Mutating an antibody Fv against the RNA-binding protein KhpA

The target is KhpA, an RNA-binding protein from Eubacteriales; the sequence here may be just one domain of it. The site combines helical surface with a short loop and offers both arginines and hydrophobic side chains.

Target sequence: MSTDISELQELLLFLCRSLVLDTEAVQVKIDEQGNTVAMKVTCSPDDMGRLIGRGGRRAQAIRVLMKAKASQVDRRVVIDFVD

Starting Fv: VH: EVKLVESGGGLGQPGGSLRLSCATSGFDLSDVELNWARQPPGKALEWLGFIFSGILGSTTEYSASVKGRFTISRDNSQGILYLQMNTLRAEDSATYYCARDDPTEPMYWGQGTSVTVSS VL: DVLMTQTPLSLPVSLGDQASISCRFSQSLSNRSAPYMLEWYLQKSGQSPKLLIYKASKRASGVPDRFSGSGSGTDFTLKISRVEAEDLGVYYCFQTFQLPDTFGGGTKLEIK

Predicted structure:
Amino acid sequence: MSTDISELQELLLFLCRSLVLDTEAVQVKIDEQGNTVAMKVTCSPDDMGRLIGRGGRRAQAIRVLMKAKASQVDRRVVIDFVD
Amino acid sequence: EVKLVESGGGLGQPGGSLRLSCATSGFDLSDVELNWARQPPGKALEWLGFIFSGILGSTTEYSASVKGRFTISRDNSQGILYLQMNTLRAEDSATYYCARDDPTEPMYWGQGTSVTVSS
Amino acid sequence: DVLMTQTPLSLPVSLGDQASISCRFSQSLSNRSAPYMLEWYLQKSGQSPKLLIYKASKRASGVPDRFSGSGSGTDFTLKISRVEAEDLGVYYCFQTFQLPDTFGGGTKLEIK
Repeated sequence: MSTDISELQELLLFLCRSLVLDTEAVQVKIDEQGNTVAMKVTCSPDDMGRLIGRGGRRAQAIRVLMKAKASQVDRRVVIDFVD
Repeated sequence: EVKLVESGGGLGQPGGSLRLSCATSGFDLSDVELNWARQPPGKALEWLGFIFSGILGSTTEYSASVKGRFTISRDNSQGILYLQMNTLRAEDSATYYCARDDPTEPMYWGQGTSVTVSS
Repeated sequence: DVLMTQTPLSLPVSLGDQASISCRFSQSLSNRSAPYMLEWYLQKSGQSPKLLIYKASKRASGVPDRFSGSGSGTDFTLKISRVEAEDLGVYYCFQTFQLPDTFGGGTKLEIK
């Protein structure tokens, strides 16, 4: 895994673990598709609402932060919160 | 026990400023989204805006009616949420409420503080 | 922005009647990643709003089972099966699905 993809994974893990109760259940799986880094987040079922937030606003805030970070390393990200 | 208490209401002048406080306890206010809303006398409730949790950058969102005039902030060490109200108008006369938003729990509202703006 | 219409504006009842209050939206409030973010509040004269229903259908703690919420998509309903005197006041729906968050215009439940 390249340094830039590792930094993206670490940031997403940090954001998600900061919002959930069961931090050890958070996993981020990476699928690199050319310049796009597809990232799938799983967590305990009881925590998914804490990641998504009211009306999806937390998930959107996470996407905005991750897109800003990805732009710094000339990447695109796609983030999926998988139940 | 979760508690939110608004204060700082009172009389304001058009074009002037007021700062409202919302004292919180029973939760870490940096871990949740915090909201302001208001209700003019005899009128419907109006959402004003919120501040995101600290981990999400504490960014703010505002309704069109107050954007550019009101600012939401918080002091995590004191446990206080603020509403800075600048360029006051008569239509800002209302009871102002703060609320805690935790996505896994119902919204929790304070009891309100009254603001009257007259020239 | 999501356009919201709360009806009726005034709902005169006799005690013991069933009451029904509606909120309708210009677009659906549901999606796969976010639960329904519609709440119902009761505000009695001189008091702060009190939560009755959250996530469209879940009763808040201490709310009697005569209150029920239902609906999906663009249409949501609060029902009171047997109105009591303590139920009188102004009801608001509140959506937090899409910014800006929005209250309905209110429904005054009153004795006819």

All structures and binding effects described here are computed, and none is measured. Residues are numbered sequentially along each chain, without an antibody numbering scheme. Binder residues carry VH or VL, and numbered residues without a prefix belong to the target. Each mutant is built from and compared with the current lead, initially the starting Fv.

1. What does VH F50R + VH L56Q + VH P103G + VL L99E do? VH Phe50 and VL Leu99 lie against Arg57, VH Leu56 against Leu19, Arg58 and Ala61, and VH Pro103 against Gly53 and Arg58. The modelled interaction gets much weaker, and no reliable pose emerges. A positive charge beside Arg57 and a polar group on hydrophobic surface are both plausible causes.

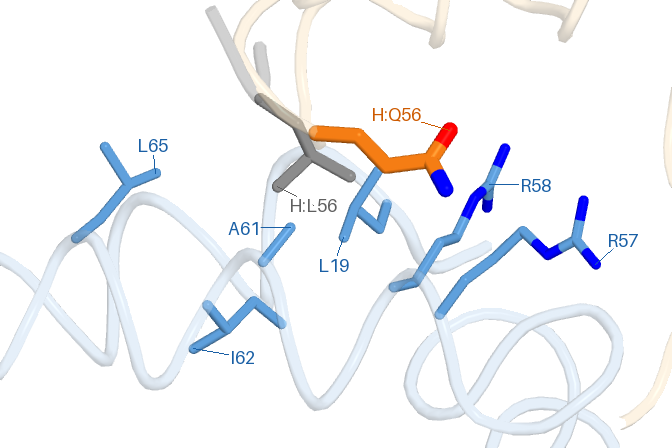
VH L56Q is laid onto the earlier pose near target Leu19, Arg58 and Ala61, with the old side chain gray, the new one orange and target residues blue. Each close-up shows one of several predicted models, with close polar atoms joined by dashes; the description keeps to bonds found in a majority of the models.

2. How does VH D31Q + VL L99D fare? VH Asp31 has a backbone hydrogen bond to Arg58, and VL Leu99 touches Arg57. The result is a weaker modelled interaction. VH Gln31 keeps its bond and VL Asp99 forms a salt bridge with Arg57, but VL Thr96 loses its backbone hydrogen bond to that arginine. The new charge pair may not repay the lost bond and packing.

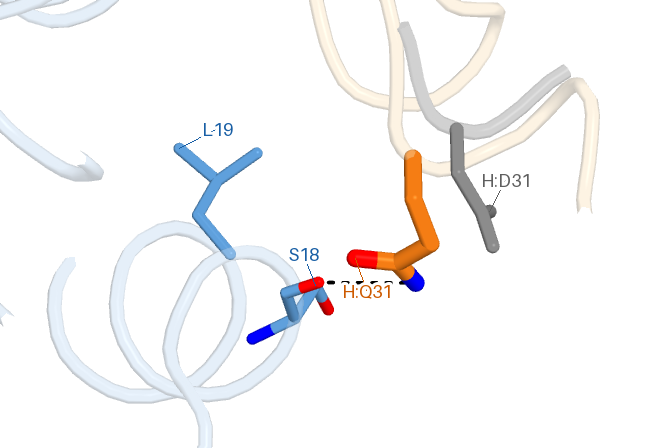
VH D31Q is shown with target Ser18 and Leu19.

3. What follows from VH I55W + VH T104Q + VH M107W + VL E39W? VH Ile55 covers Phe14, Leu15, Ser18 and Leu19, VH Thr104 touches Arg50, and Arg54 has packing from VH Met107 and a salt bridge from VL Glu39. The modelled interaction weakens sharply, leaving the pose uncertain. Three tryptophans may crowd the interface, and one displaces an acidic partner of Arg54.

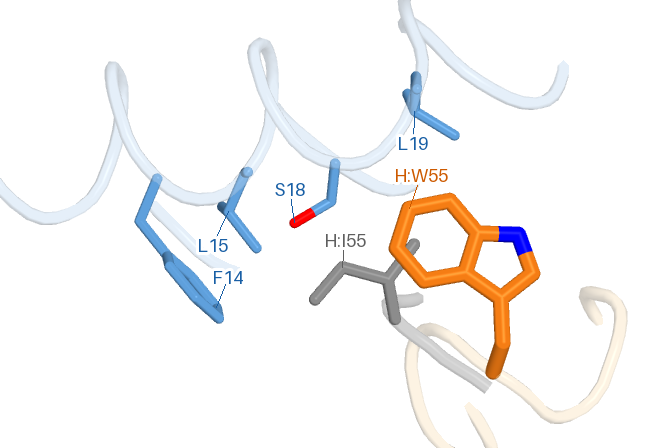
VH I55W is shown with target Phe14, Leu15, Ser18 and Leu19.

4. What about VH F50P + VL L99I, at two positions that rest against Arg57? Here the modelled interaction becomes far weaker, with no dependable pose to inspect. Proline is the likelier cause, since it removes an aromatic ring and can distort the backbone at the start of CDR-H2.

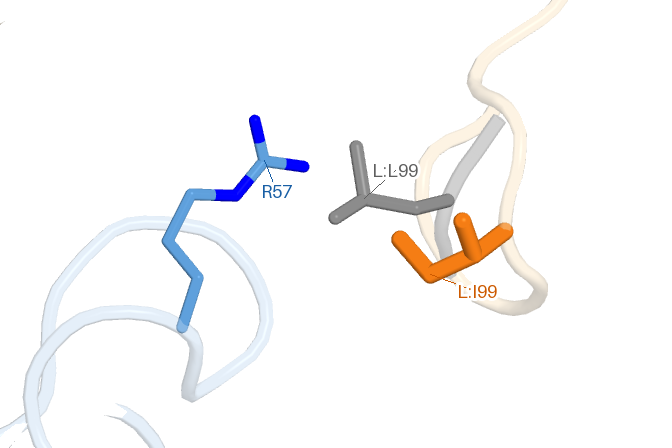
VL L99I is laid onto the earlier pose beside target Arg57.

5. What happens with VH M107E + VL T96I? Both old residues touch Arg54, and VL Thr96 also has a hydrogen bond to it and a backbone hydrogen bond to Arg57. The modelled interaction weakens. VH Glu107 pairs with Arg54, VL Ile96 meets Arg54 and Gly55, and VH Asp101 gains a salt bridge to Arg57. However, VH Pro103 leaves Gly53 and Arg58, and burying another acid may cost more than it returns.

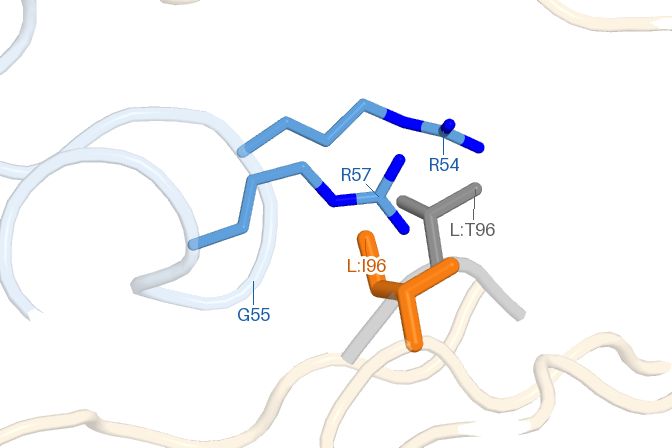
VL T96I appears with target Arg54, Gly55 and Arg57.

6. How does VH V32I + VH D102S compare? VH Val32 only grazes Arg58, as VH Asp102 does Arg54. This mutant has a much weaker modelled interaction and cannot be placed reliably. Such marginal contacts do not explain the drop, though either residue might support the shape of its loop.

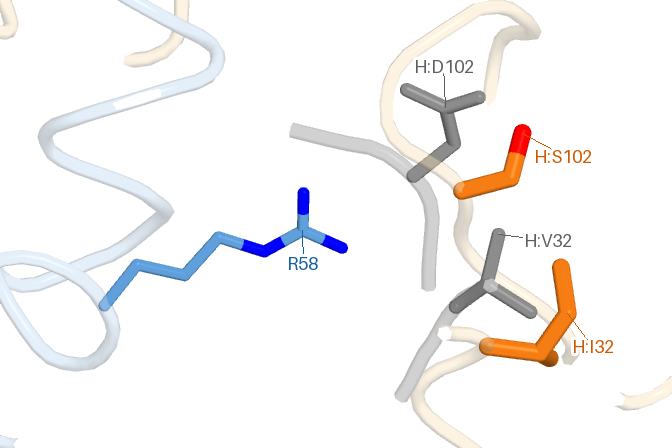
VH V32I + VH D102S appears with target Arg58.

7. What is the effect of VH F52L + VL M37W? VH Phe52 in CDR-H2 contacts Arg57 and Ala61, and VL Met37 in CDR-L1 contacts Arg54. The modelled interaction gets stronger, making this the current lead. VH Leu52 retains only Arg57 and VH Pro103 loses Gly53, while VL Trp37 spans Arg54 and Gly55. A broad ring probably suits the exposed backbone of this glycine-rich loop, although either mutation could supply the gain.

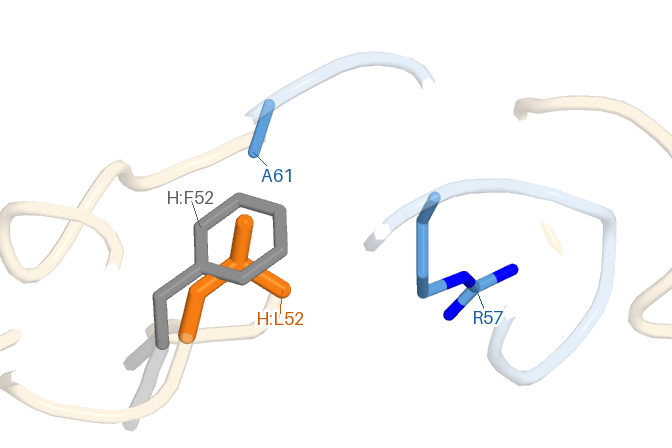
VH F52L is drawn with target Arg57 and Ala61.

8. Where does VH E33D + VH E105A take the design? VH Glu33 has packing and a salt bridge with Arg58, while VH Glu105 hardly reaches Arg54. The modelled interaction strengthens, and both mutations are carried forward. VH Asp33 keeps the bridge, VH Ala105 stays peripheral, VH Leu56 gains Ile62, and VH Ile55 trades contact with Phe14 for Leu15. The shorter acid may let neighbouring CDR-H2 settle differently, but its effect is not isolated.

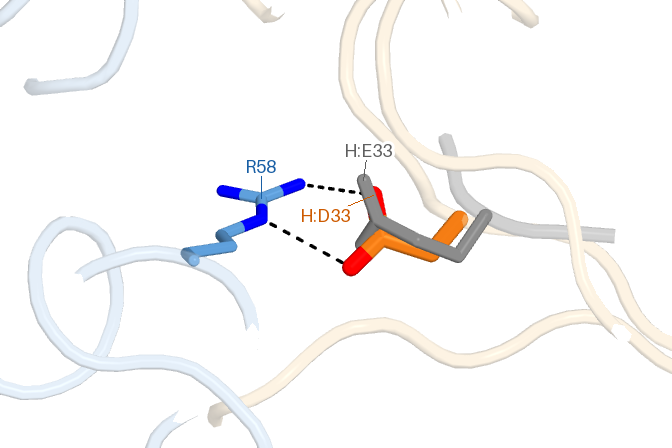
VH E33D is drawn with target Arg58.

9. What comes of VH S53I + VH L56Q + VH T59I + VL D101T? VH Ser53 skims Leu19 and Arg58, VH Thr59 skims Ala61, and VH Leu56 packs against all three plus Ile62. VL Asp101 pairs with Arg57. The modelled interaction is far weaker. Both isoleucines firm up the light contacts and VL Thr101 hydrogen-bonds to Arg57, but VH Gln56 merely brushes Phe14, Leu15 and Leu65. Losing a hydrophobic anchor and a salt bridge probably outweighs the additions.

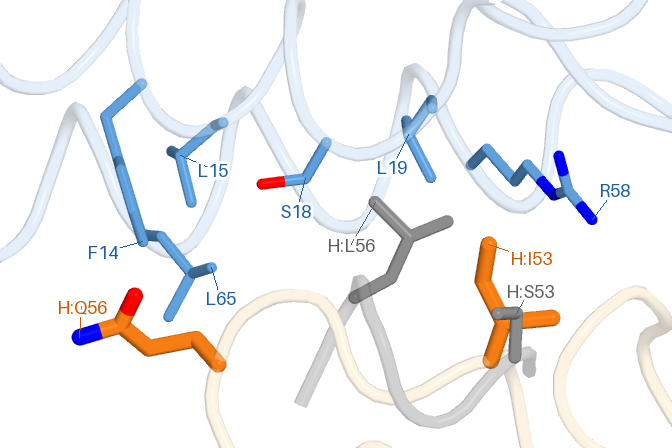
VH S53I + VH L56Q is shown near target Phe14, Leu19 and Arg58, with the old binder laid onto the new pose.

10. And VH L52V + VH S53D + VH L56Q + VL D101T? VH Leu52 and VL Asp101 engage Arg57, VH Ser53 borders Leu19 and Arg58, and VH Leu56 sits among Leu19, Arg58, Ala61 and Ile62. The modelled interaction weakens greatly, without a trustworthy pose. The two mutations shared with the previous mutant are natural suspects.

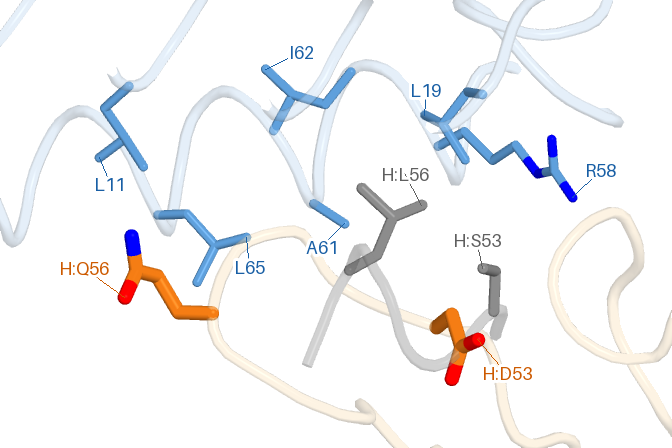
VH S53D + VH L56Q is laid onto the earlier pose near target Leu19, Arg58 and Ala61.

11. What does VH S53G + VH P106A + VL T96L + VL D101E change? The two VH residues scarcely contact the target, VL Thr96 hydrogen-bonds to Arg54 and Arg57, and VL Asp101 pairs with Arg57. A stronger modelled interaction makes this the current lead. VH Gly53 and VH Ala106 make no lasting contact, VL Leu96 lies against Arg54 and Gly55, and VL Glu101 keeps the bridge. Arg57 gains a hydrogen bond from VH Asn35 and a salt bridge from VH Asp101, and VH Ile55 regains Phe14. Fuller pairing of Arg57 may outweigh the CDR-H3 packing lost at Arg50 and Arg58, though no single mutation can be credited.

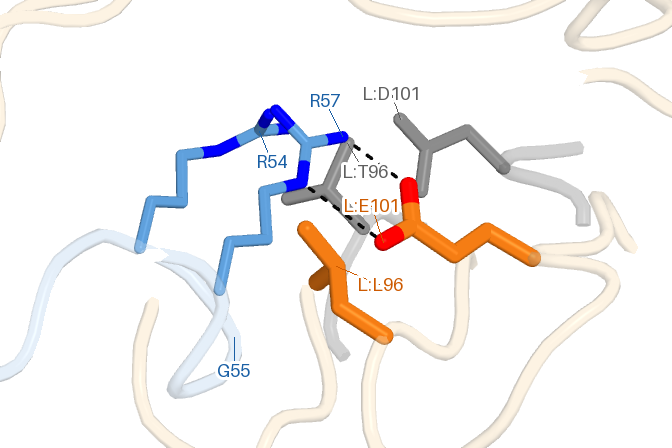
VL T96L + VL D101E is shown with target Arg54, Gly55 and Arg57.

12. How does VL E39K + VL F94E turn out? VL Glu39 forms a salt bridge with Arg54, which VL Phe94 only grazes. The modelled interaction gets much weaker. VL Glu94 and VL Glu101 now pair with Arg54, but VL Lys39 puts a positive charge next to it, and its hydrogen bond from VL Tyr41 disappears. Repulsion is the likely problem.

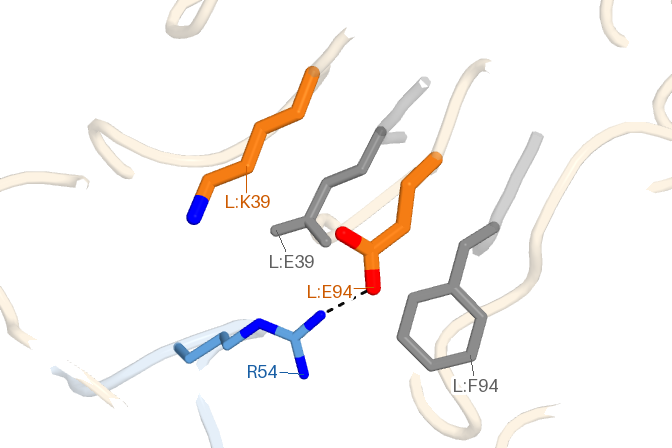
VL E39K + VL F94E is shown with target Arg54.

13. What results from VH V32Q + VH F50D? VH Val32 lightly touches Arg58, and VH Phe50 rests against Arg57. The modelled interaction comes out weaker. VH Gln32 has no persistent contact. VH Asp50 forms a salt bridge with Arg57, which loses its bonds to VH Asn35, VH Asp101 and VL Glu101. The added acid seems to compete with an existing network.

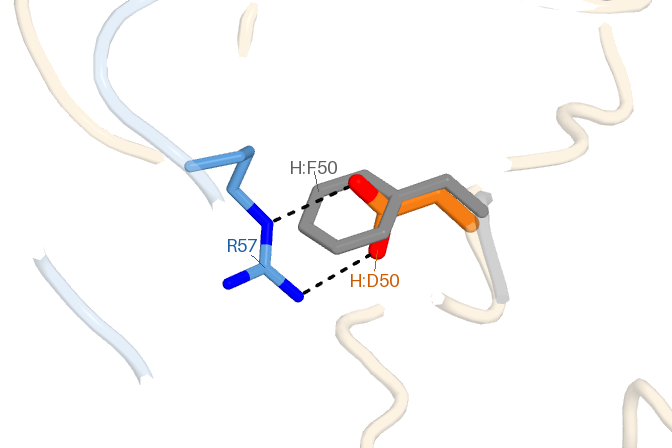
VH F50D appears with target Arg57.

14. What about VL W37G + VL E39Y? VL Trp37 covers Ile52, Arg54 and Gly55 in the current lead, and VL Glu39 pairs with Arg54. The modelled interaction becomes far weaker, and the pose shifts. VL Tyr39 touches and hydrogen-bonds to Arg54, while VL Gly37 holds no contact. A neutral tyrosine probably cannot replace both the charge and the tryptophan's surface.

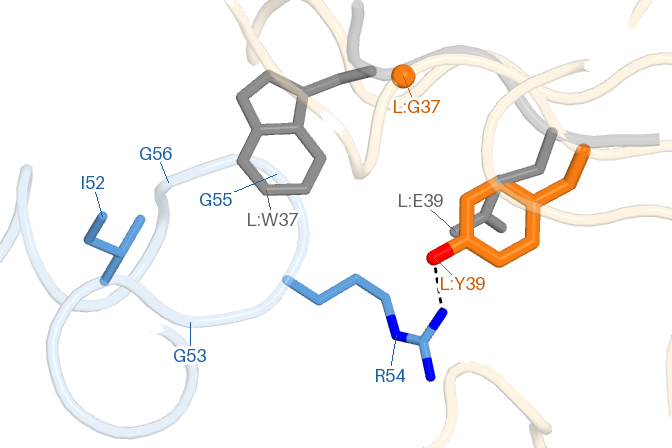
VL W37G + VL E39Y appears with target Ile52, Arg54 and Gly55.

15. What does VH L29F + VH G53V do, at two positions without regular target contact? The modelled interaction is essentially unchanged, so neither mutation is kept. VH Phe29 stays out of contact and VH Val53 reaches Arg58, while VH Ile55 loses Leu15 and VH Leu56 loses Ile62. The gain and losses may cancel.

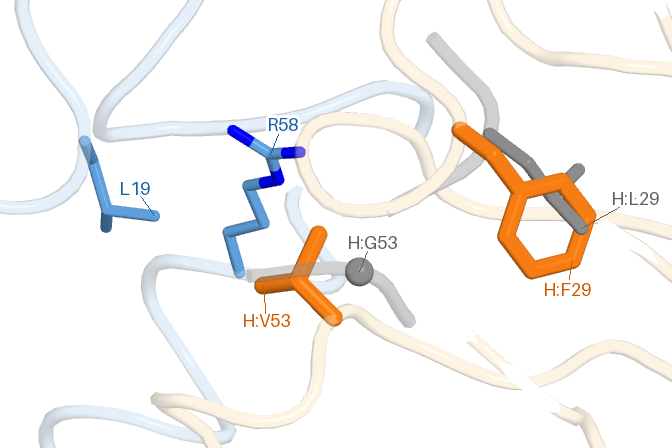
VH L29F + VH G53V is drawn with target Leu19 and Arg58.

16. How does VH G53T + VH M107D + VL L96T + VL E101L fare? VH Gly53 makes no stable contact, VH Met107 touches Arg54, VL Leu96 touches Arg54 and Gly55, and VL Glu101 pairs with Arg57. The modelled interaction weakens. In a shifted pose, VH Thr53 brushes Leu19 and Arg58, VH Asp107 disengages, and both new VL residues touch Arg54, with VL Thr96 also bonding to the Gly55 backbone. Arg57 gains VH Glu61 but loses VL Glu101 and VH Asn35, perhaps a poor exchange.

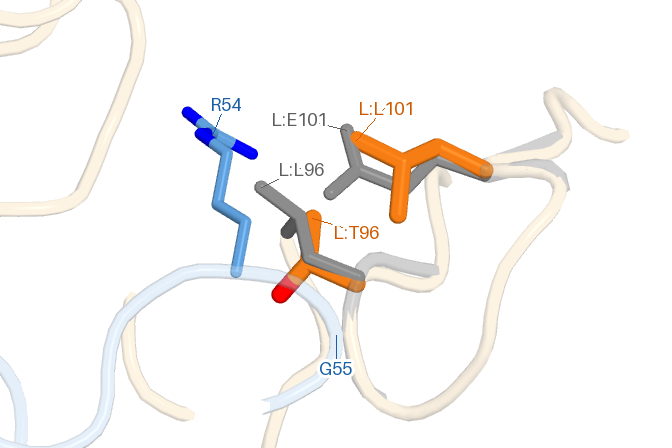
VL L96T + VL E101L is shown near target Arg54 and Gly55, with the old binder laid onto the new pose.

17. What follows from VH D33F + VH F50L + VH L56R + VL E101G? VH Asp33 pairs with Arg58, VH Phe50 and VL Glu101 hold Arg57, and VH Leu56 contacts Leu19, Arg58, Ala61 and Ile62. The modelled interaction is much weaker, and the Fv sits in a different pose. VH Phe33 meets Arg57 and Ala61, VH Leu50 meets Leu65, and VH Arg56 reaches Thr23 and the backbone of Val20 and Leu21. VL Gly101 is out of contact. Removing two acids while adding an arginine probably suits this basic site badly.

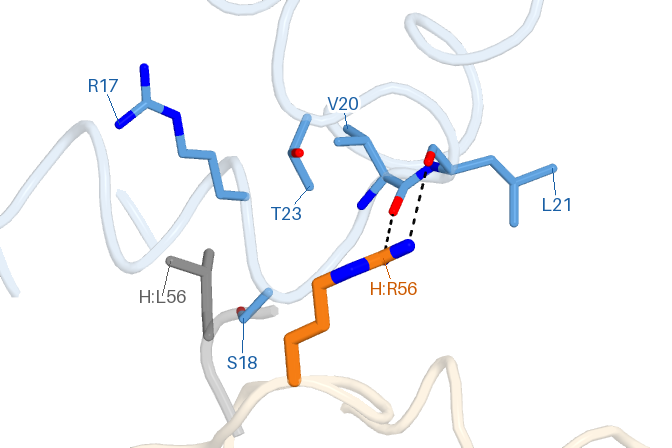
VH L56R is shown near target Val20, Leu21 and Thr23, with the old binder laid onto the new pose.

18. What is the effect of VH I55V + VL R32D? VH Ile55 covers Phe14, Leu15, Ser18 and Leu19, while VL Arg32 has no consistent contact. The modelled interaction stays about level, and the current lead stands. VH Val55 touches the same residues and VL Asp32 remains uninvolved, suggesting that a slightly smaller hydrophobic side chain suffices on this helix.

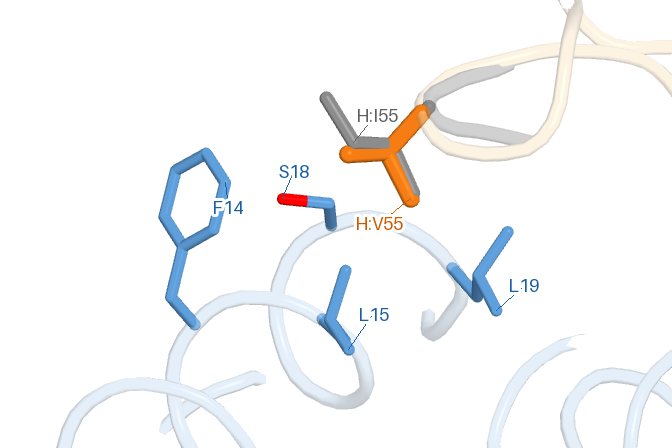
VH I55V is drawn with target Phe14, Leu15, Ser18 and Leu19.

The best design overall is mutant 11, which carries VH E33D + VH F52L + VH S53G + VH E105A + VH P106A + VL M37W + VL T96L + VL D101E. Its modelled interaction is much stronger than that of the starting Fv, and its interface is predicted with confidence.

Final Fv: VH: EVKLVESGGGLGQPGGSLRLSCATSGFDLSDVDLNWARQPPGKALEWLGFILGGILGSTTEYSASVKGRFTISRDNSQGILYLQMNTLRAEDSATYYCARDDPTAAMYWGQGTSVTVSS VL: DVLMTQTPLSLPVSLGDQASISCRFSQSLSNRSAPYWLEWYLQKSGQSPKLLIYKASKRASGVPDRFSGSGSGTDFTLKISRVEAEDLGVYYCFQLFQLPETFGGGTKLEIK

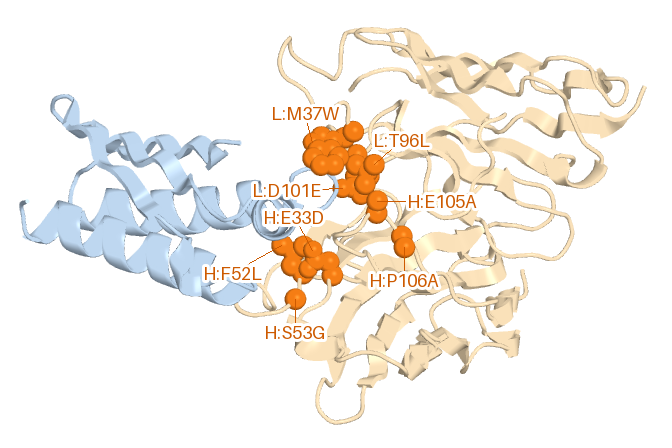
The whole final complex shows the target in pale blue and the binder in pale orange, with side chains that differ from the start as orange spheres.

What does KhpA want from a binder? The predictions favor acids and nonpolar packing together around three arginines. Arg54 takes salt bridges from VL Glu39 and VH Asp101, a hydrogen bond from VL Tyr41, and cover from VL Trp37, VL Leu96 and VH Met107. Arg57 bonds to VL Glu101, VH Asp101 and VH Asn35 while resting against VH Phe50 and VH Leu52. Arg58 pairs with VH Asp33 and has a backbone hydrogen bond with VH Asp31. On the adjoining helices, the predictions favor aliphatic side chains: isoleucine or valine at VH position 55, and leucine at VH position 56.

The predictions disfavor mutants that put positive charge near the arginines, remove their acidic partners or make VH position 56 polar. Extra salt bridges are no guarantee either, since every mutant that swaps packing for an acid at VH position 50, VH position 107 or VL position 99 has a weaker modelled interaction. Because mutations always come in groups here, these preferences for individual positions remain inferences.